Client: The target is GTP-dependent dephospho-CoA kinase from a Nitrososphaerota archaeon, with this sequence: MEVKNLPEKYRDFLKRPFGELITSSKPSLQEINSIIKDPSYLITVGDASSENISELGIKSNIQIIDLMERRNKRTFPNLTWNEKRSINNPPGTLSTESIILLRDLIKQKIDSLIIVDGEEDLLALPSILFAPINAHVLYGQPNEGLVIVSITESLKVKVYDILSEMGFDKNILKY

The starting minibinder is: HSFEEYEEEFEEALPLAREELKKAGLTDEEIEEIIEAMTSLFRHFRDNNDGDADEEEFEEFLPRLKRAFDEMAEAFARANQ

The predicted pose of the binder on its target:
């Protein structure tokens, strides 16, 4: 299994929200709808964001959760899903396997629950790269709230360069 | 067509894009940031096609280039108001 570490210079970059921040610990449907105005493709990264969105009755196309979080805190399943995939993504890394899975599920529009053995937070990067324009990627920002990323072409350009600098093969990054 | 021809077309458009952005009131720094992003997107197009794109692939790419340009130009214009 091929994995890459995130370069130190990008760790501070990723601490900033890539999108609009909702600072509430329990985002309301009105707050979500003020940012996501039309039906669109939705990816939730993290257990809390995935469950919060599901509890509001909003369908997420891709839900990415942590295997250990499921075992330790919550009974499975607390989510609804069409397909399920399991992937390894060692802590502090991003695996080539994870990038390929996300690319393929998104391009084929296969709505899925992805259960990550390891850490799921860096999977936000391939989610942003491969999501269609005007899709949304939602993730929790520790101690700050819920971030909603509206996918734009210029954001994909930035993420492609980050992933390329991490050393991933350009053939798997084709977007 | 060769990738060199696509690169020439891209490079010929850059001075026109700079002039448009200058007339829209963007700073030299904002203009350079947009040009850098456009150059990166063109490089990604080359990489995604292994340096060998046909005319149809290039024509499918052009709307993405325009979208990125418009997104950034509009964002900077709004920030200045």
């Amino acid at each position: 299994m091929e994995v890459k570490n995130l370069p130190e210079k990008y760790r501070d970059f990723l601490k900033r929200p890539f999108g609009e921040l909702i600072t509430s610990s329990k985002p309301s449907l009105q707050e979500i709808n003020s940012i996501i105005k039309d039906p669109s493709y939705l990816i939730t990264v993290g257990d809390a964001s995935s469950e919060n969105i599901s509890e509001l009755g909003i369908k997420s196309n891709i839900q990415i959760i942590d295997l250990m979080e499921r075992r330790n805190k919550r009974t499975f399943p607390n989510l609804t899903w069409n397909e399920k995939r399991s992937i390894n993504n060692p802590p502090g890394t991003l695996s080539t396997e994870s990038i390929i899975l996300l690319r393929d599920l998104i391009k084929q529009k296969i709505d899925s629950l992805i259960i990550v053995d390891g850490e799921e937070d860096l999977l936000a990067l391939p989610s942003i790269l491969f999501a269609p324009i005007n899709a949304h990627v939602l993730y929790g920002q520790p101690n700050e709230g819920l971030v909603i990323v509206s996918i734009t072409e210029s954001l994909k350009v930035k993420v492609y360069d980050i992933l390329s600098e991490m050393g991933f093969d350009k053939n798997i990054l084709k977007y | 067509h060769s990738f060199e021809e696509y690169e020439e077309e891209f490079e010929e458009a850059l001075p026109l894009a700079r002039e448009e952005l200058k007339k829209a009131g963007l700073t030299d720094e904002e203009i350079e940031e947009i040009i850098e992003a456009m150059t990166s997107l063109f490089r990604h197009f080359r990489d995604n096609n292994d340096g060998d794109a046909d005319e149809e692939e290039f024509e499918e790419f052009l709307p993405r280039l325009k979208r990125a340009f418009d997104e950034m130009a509009e964002a900077f214009a709004r920030a200045n108001q």

Consultant: All structures and binding changes here are computed predictions, not measurements.

Client: What does the binder swap E19A do?

Consultant: Computed binding is essentially unchanged. Position 19 lies in the binder's first helix, and neither glutamate nor alanine makes lasting contact with the target. The starting design remains the parent sequence.

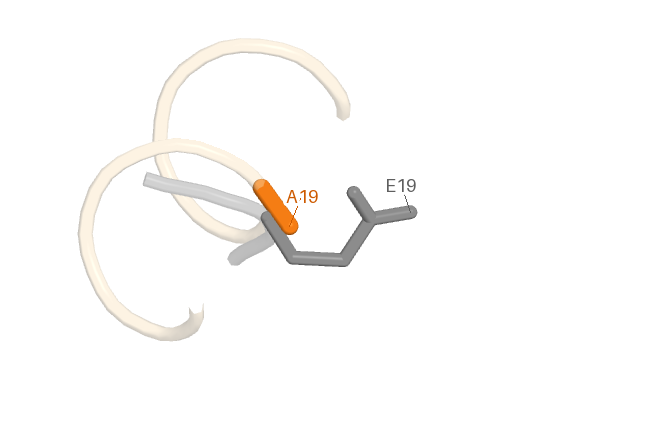
E19A has no target residue near enough to draw; close-ups show old side chains in gray, new ones in orange and target residues in blue. In every panel, a dashed line is a polar contact in that particular model; some don't hold up in repeat predictions, and the text doesn't count them.

Client: What about E8A/H44Q/N48I?

Consultant: The modelled interface improves, and this becomes the parent sequence. In the binder's second helix, Q44 gives up histidine's contact with target Y175, but keeps the hydrogen bond to D161, still rests against V157 and Y160, and adds a hydrogen bond to the V157 backbone. I48 trades asparagine's backbone hydrogen bond with target K174 for nonpolar contact with Y160, while still touching K174. Position 8 stays off the interface. Both second-helix swaps plausibly help, but this step cannot apportion the credit.

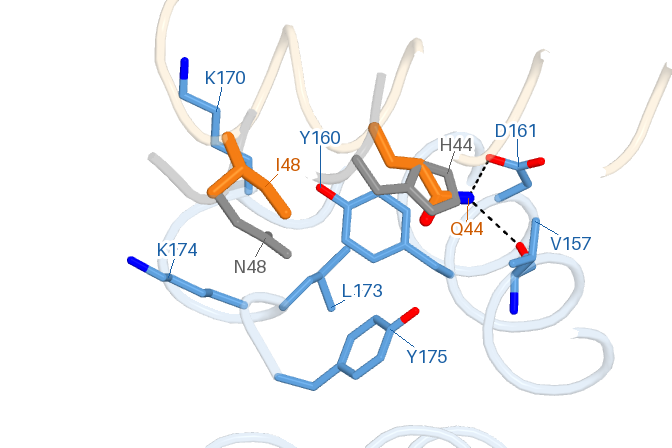
H44Q and N48I are shown with target V157, Y160, D161, K174 and Y175.

Client: How does E71V fare?

Consultant: It is predicted to be severely damaging. Binder E71, in the third helix, lies against target T152 and E153 and hydrogen-bonds to the backbone of E153 and S154, as well as the S154 side chain. Valine's side chain cannot make such bonds, which probably explains why the variant has no reliable placement on the target.

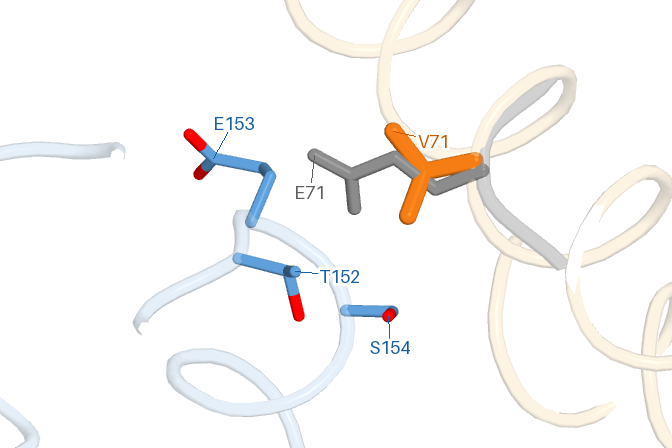
E71V is overlaid on the parent's pose beside target T152, E153 and S154.

Client: And Q44N/I48Q/A68T?

Consultant: Computed binding falls steeply, leaving the complex uncertain. Asparagine shortens the reach of position 44 toward target V157 and D161, glutamine puts a polar group where I48 meets Y160, and threonine adds a branch where A68 touches E153. Any of these could be responsible.

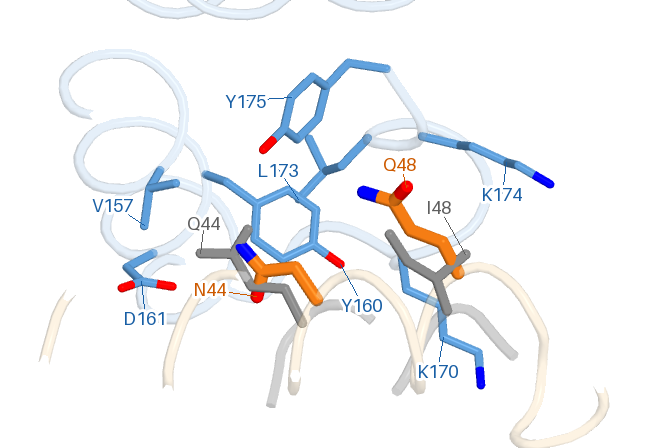
Q44N and I48Q appear with target V157, Y160, D161 and K174.

Client: What happens with A68F?

Consultant: The modelled interface deteriorates badly, with no dependable docking arrangement. Binder A68 sits in the third helix directly against target E153. I infer that this spot has room for a methyl group but not for an aromatic ring.

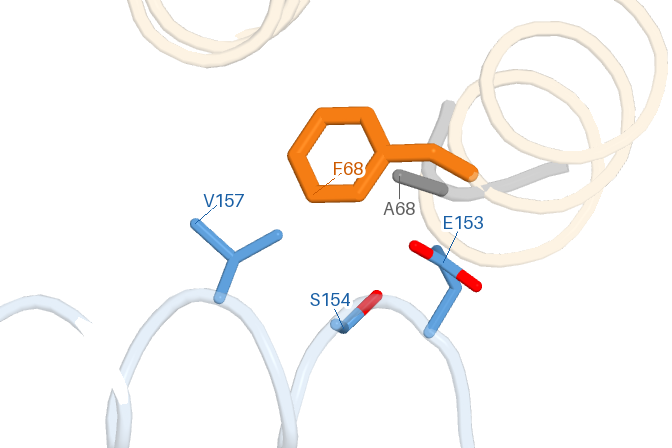
A68F is drawn with target E153, S154 and V157.

Client: What is the effect of D47G/M72F?

Consultant: The pair is predicted to be very damaging, and the binder's position becomes unclear. Binder D47 has a backbone hydrogen bond with target K170, while M72 leans on S154. Glycine may loosen the second helix, and a rigid ring may fit less easily than flexible methionine, but their effects are not separated here.

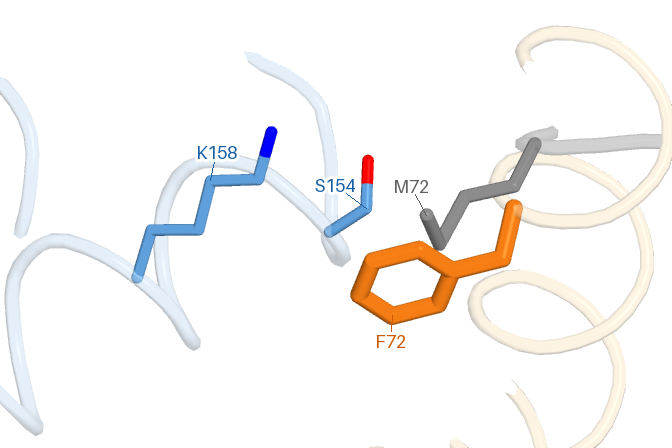
M72F is shown near target S154 and K158.

Client: How about E33Q/L41M/Q44F?

Consultant: Computed binding goes down sharply, and no convincing complex emerges. Neutralizing binder E33 removes the charge behind its salt bridge with target K158. Methionine reshapes the side chain facing V157, and phenylalanine cannot supply Q44's hydrogen bonds to V157 and D161. The missing polar interactions are plausible causes, though none is tested alone.

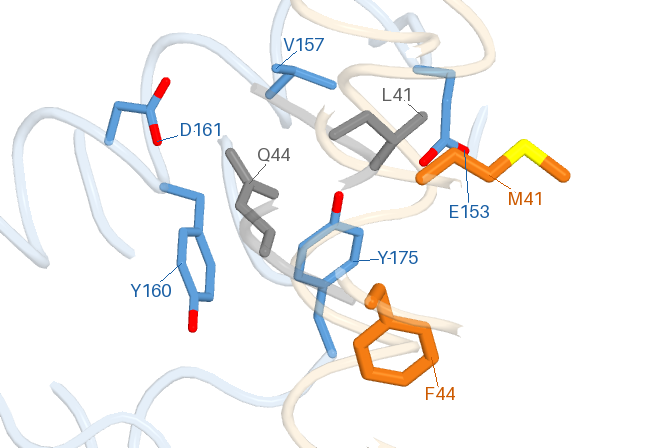
Q44F and L41M are overlaid on the parent's pose with target V157, Y160 and D161.

Client: What does L41A give?

Consultant: Computed binding goes up substantially, making this the new parent sequence. Leucine and alanine both touch target V157 from the binder's second helix, so the contacts alone do not explain the gain. One possibility is that leucine crowds the valine, whereas alanine lets the helix settle more comfortably while keeping a nonpolar contact.

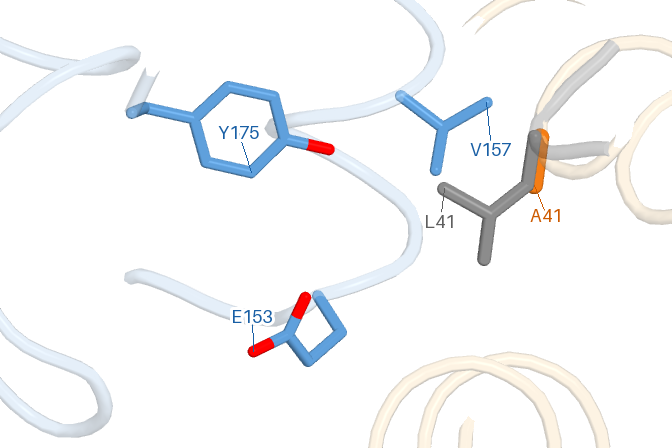
L41A appears beside target E153, V157 and Y175.

Client: Where does S40Q/R64H/R67Y lead?

Consultant: To a much poorer modelled interface, with no trustworthy pose. In the parent sequence, S40 hydrogen-bonds to target D161. The third-helix arginines R64 and R67 form salt bridges with target E153, and R64 also hydrogen-bonds to Y175. Histidine and tyrosine are poor substitutes for long, positive side chains, although the extra length at 40 could also be at fault.

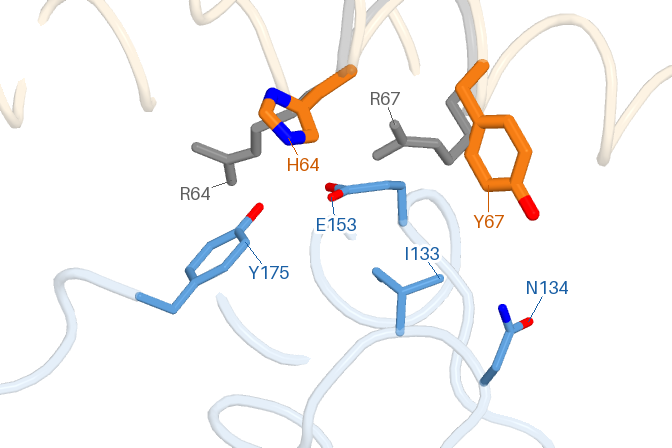
R67Y and R64H are overlaid on the parent's pose near target I133, E153 and Y175.

Client: And the step with Q44N/R67N?

Consultant: Computed binding drops a long way. Binder N44 still reaches target Y160 and D161, but loses its contact and backbone hydrogen bond with V157. N67 only grazes E153, with no salt bridge. Elsewhere, the hydrogen bonds from binder R64 to Y175 and from E71 to the S154 side chain disappear, suggesting that the disturbance spreads beyond the swapped positions.

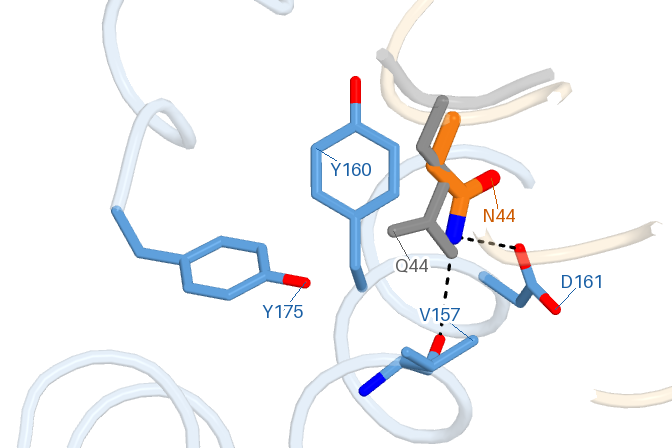
Q44N is drawn with target V157, Y160, D161 and Y175.

Client: What about R64L/R67Q/E71F?

Consultant: This combination is predicted to be highly damaging, and the binder has no well-defined placement. It removes the positive charges paired with target E153, along with the carboxylate that hydrogen-bonds around E153 and S154. Given the earlier E71V result, losing that glutamate might be enough, so the arginines' share is unknown.

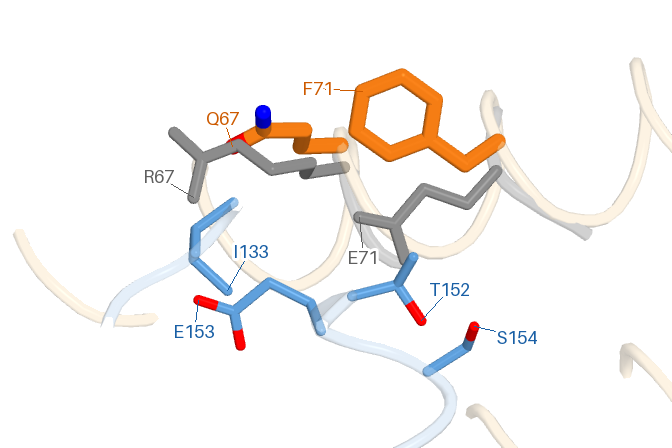
E71F and R67Q are overlaid on the parent's pose with target I133, T152, E153 and S154.

Client: How does Q44N do by itself?

Consultant: The modelled interface deteriorates greatly. Asparagine again keeps target Y160 and D161 but lets go of V157, and a salt bridge between binder R43 and D161 is also lost. The amide is the same as glutamine's, only one methylene closer to the backbone, so reach appears to matter. This swap could account for much of the loss in the earlier steps that include it.

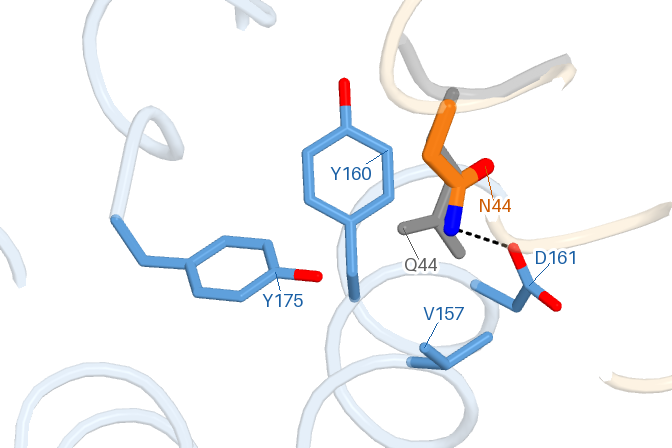
Q44N is shown among target V157, Y160, D161 and Y175.

Client: What comes of D50P/R67K?

Consultant: Computed binding is far lower, and the docking is uncertain. Binder D50, in the loop after the second helix, forms a salt bridge with target K170; proline removes that charge and constrains the backbone. Lysine at 67 stays positive but lacks arginine's broad hydrogen-bonding tip for E153. I cannot tell which matters more.

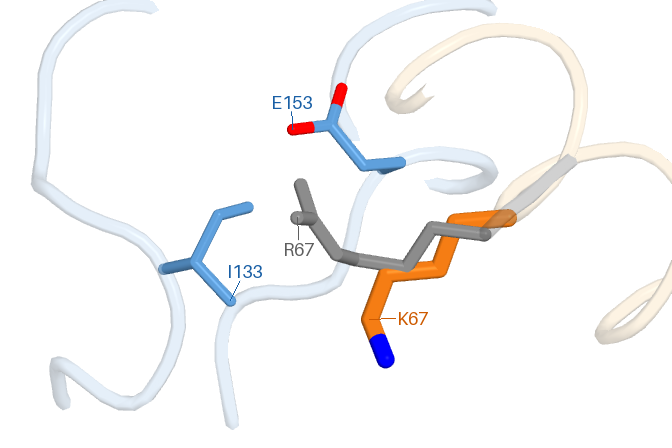
R67K appears with target I133 and E153.

Client: And M72E?

Consultant: It is predicted to be strongly damaging, with no credible complex. Binder M72 lays a largely nonpolar side chain against target S154. A carboxylate there would probably be costly to shield from water, and might be repelled by nearby acidic groups such as target E153.

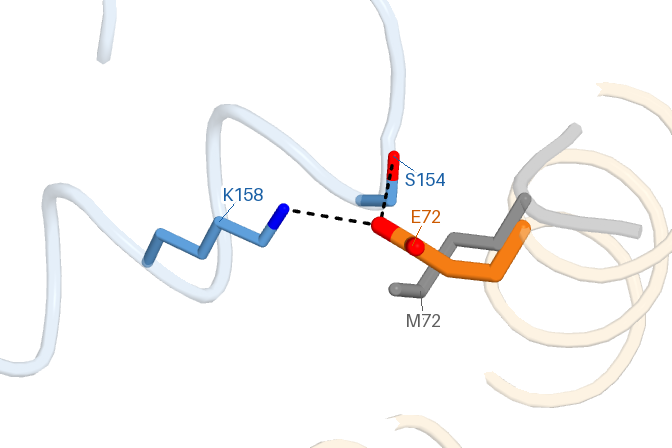
M72E is drawn beside target S154 and K158.

Client: What does A41R/I48L/E71K do?

Consultant: The modelled interface deteriorates severely, and the binder's orientation is unresolved. Arginine brings bulk and charge to the spot facing target V157, where alanine is favored over leucine. Leucine at 48 alters the branching against Y160 and K174. Lysine at 71 reverses the charge and cannot accept glutamate's hydrogen bonds. The swaps at 41 and 71 look likelier causes, but I48L is not cleared.

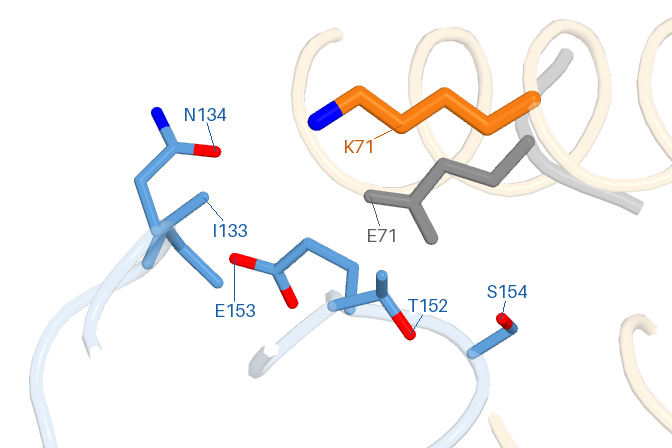
E71K is overlaid on the parent's pose near target T152, E153 and S154.

Client: How does A37L/N49H turn out?

Consultant: It is predicted to be advantageous and becomes the parent sequence. In the binder's second helix, A37 only brushes target V157, whereas leucine nestles against S154, V157 and K158. Neither residue at 49 holds a contact with the target, and the salt bridge from binder R43 to D161 is lost. Better filling of the space at 37 is the likely benefit, although that swap is not tested alone.

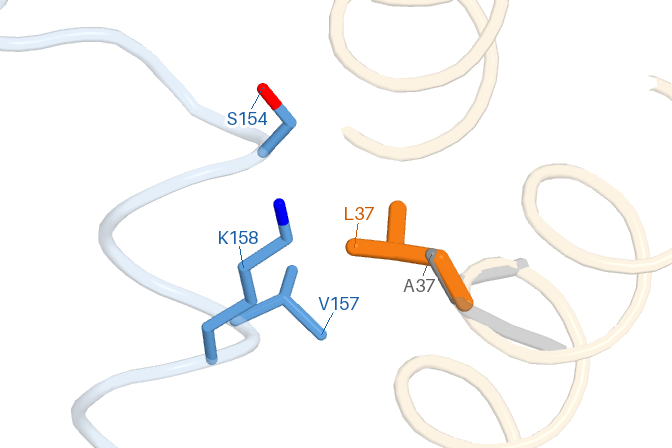
A37L is shown with target S154, V157 and K158.

Client: Which design comes out best overall?

Consultant: That last one, carrying E8A/A37L/L41A/H44Q/N48I/N49H. Its computed binding is far above the starting design's, and its interface is predicted with confidence. Its sequence is: HSFEEYEAEFEEALPLAREELKKAGLTDEEIEEIIELMTSAFRQFRDIHDGDADEEEFEEFLPRLKRAFDEMAEAFARANQ

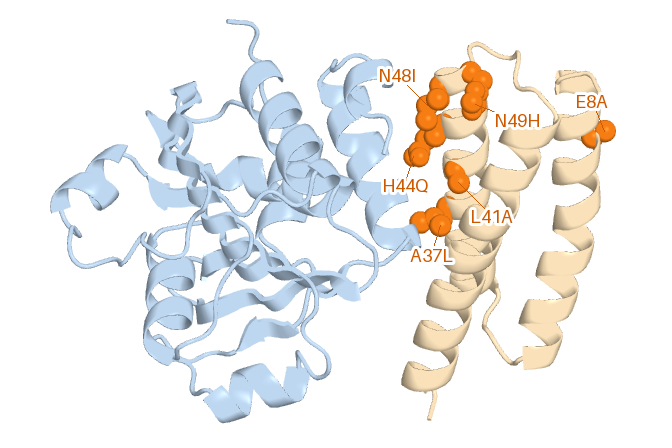
The final complex has the target in pale blue, the binder in pale orange and the side chains that differ from the start as orange spheres.

Client: So what does this target want from a binder?

Consultant: The predictions favor a binder whose second and third helices fit closely along the target helix running from E153 to D161.

On the second helix, they favor side chains sized to their spots around target V157: leucine at 37, small alanine at 41, and glutamine at 44, long enough to hydrogen-bond with both the V157 backbone and D161. Binder S40 also bonds to D161, nonpolar I48 meets Y160 and K174, and D50 in the following loop pairs with K170.

On the third helix, they favor glutamate at 71 for hydrogen bonds around target E153 and S154, a small residue at 68, and uncharged methionine at 72 against S154. Arginines at 64 and 67 complement the negative charge of E153.

The clearest things to avoid, each predicted to be costly on its own, are leucine at 41, asparagine at 44, phenylalanine at 68, valine at 71 and glutamate at 72. Keeping S40, D50 and the arginines also looks prudent, though they are only changed in combinations, and the individual contributions of L37 and I48 likewise remain inferences.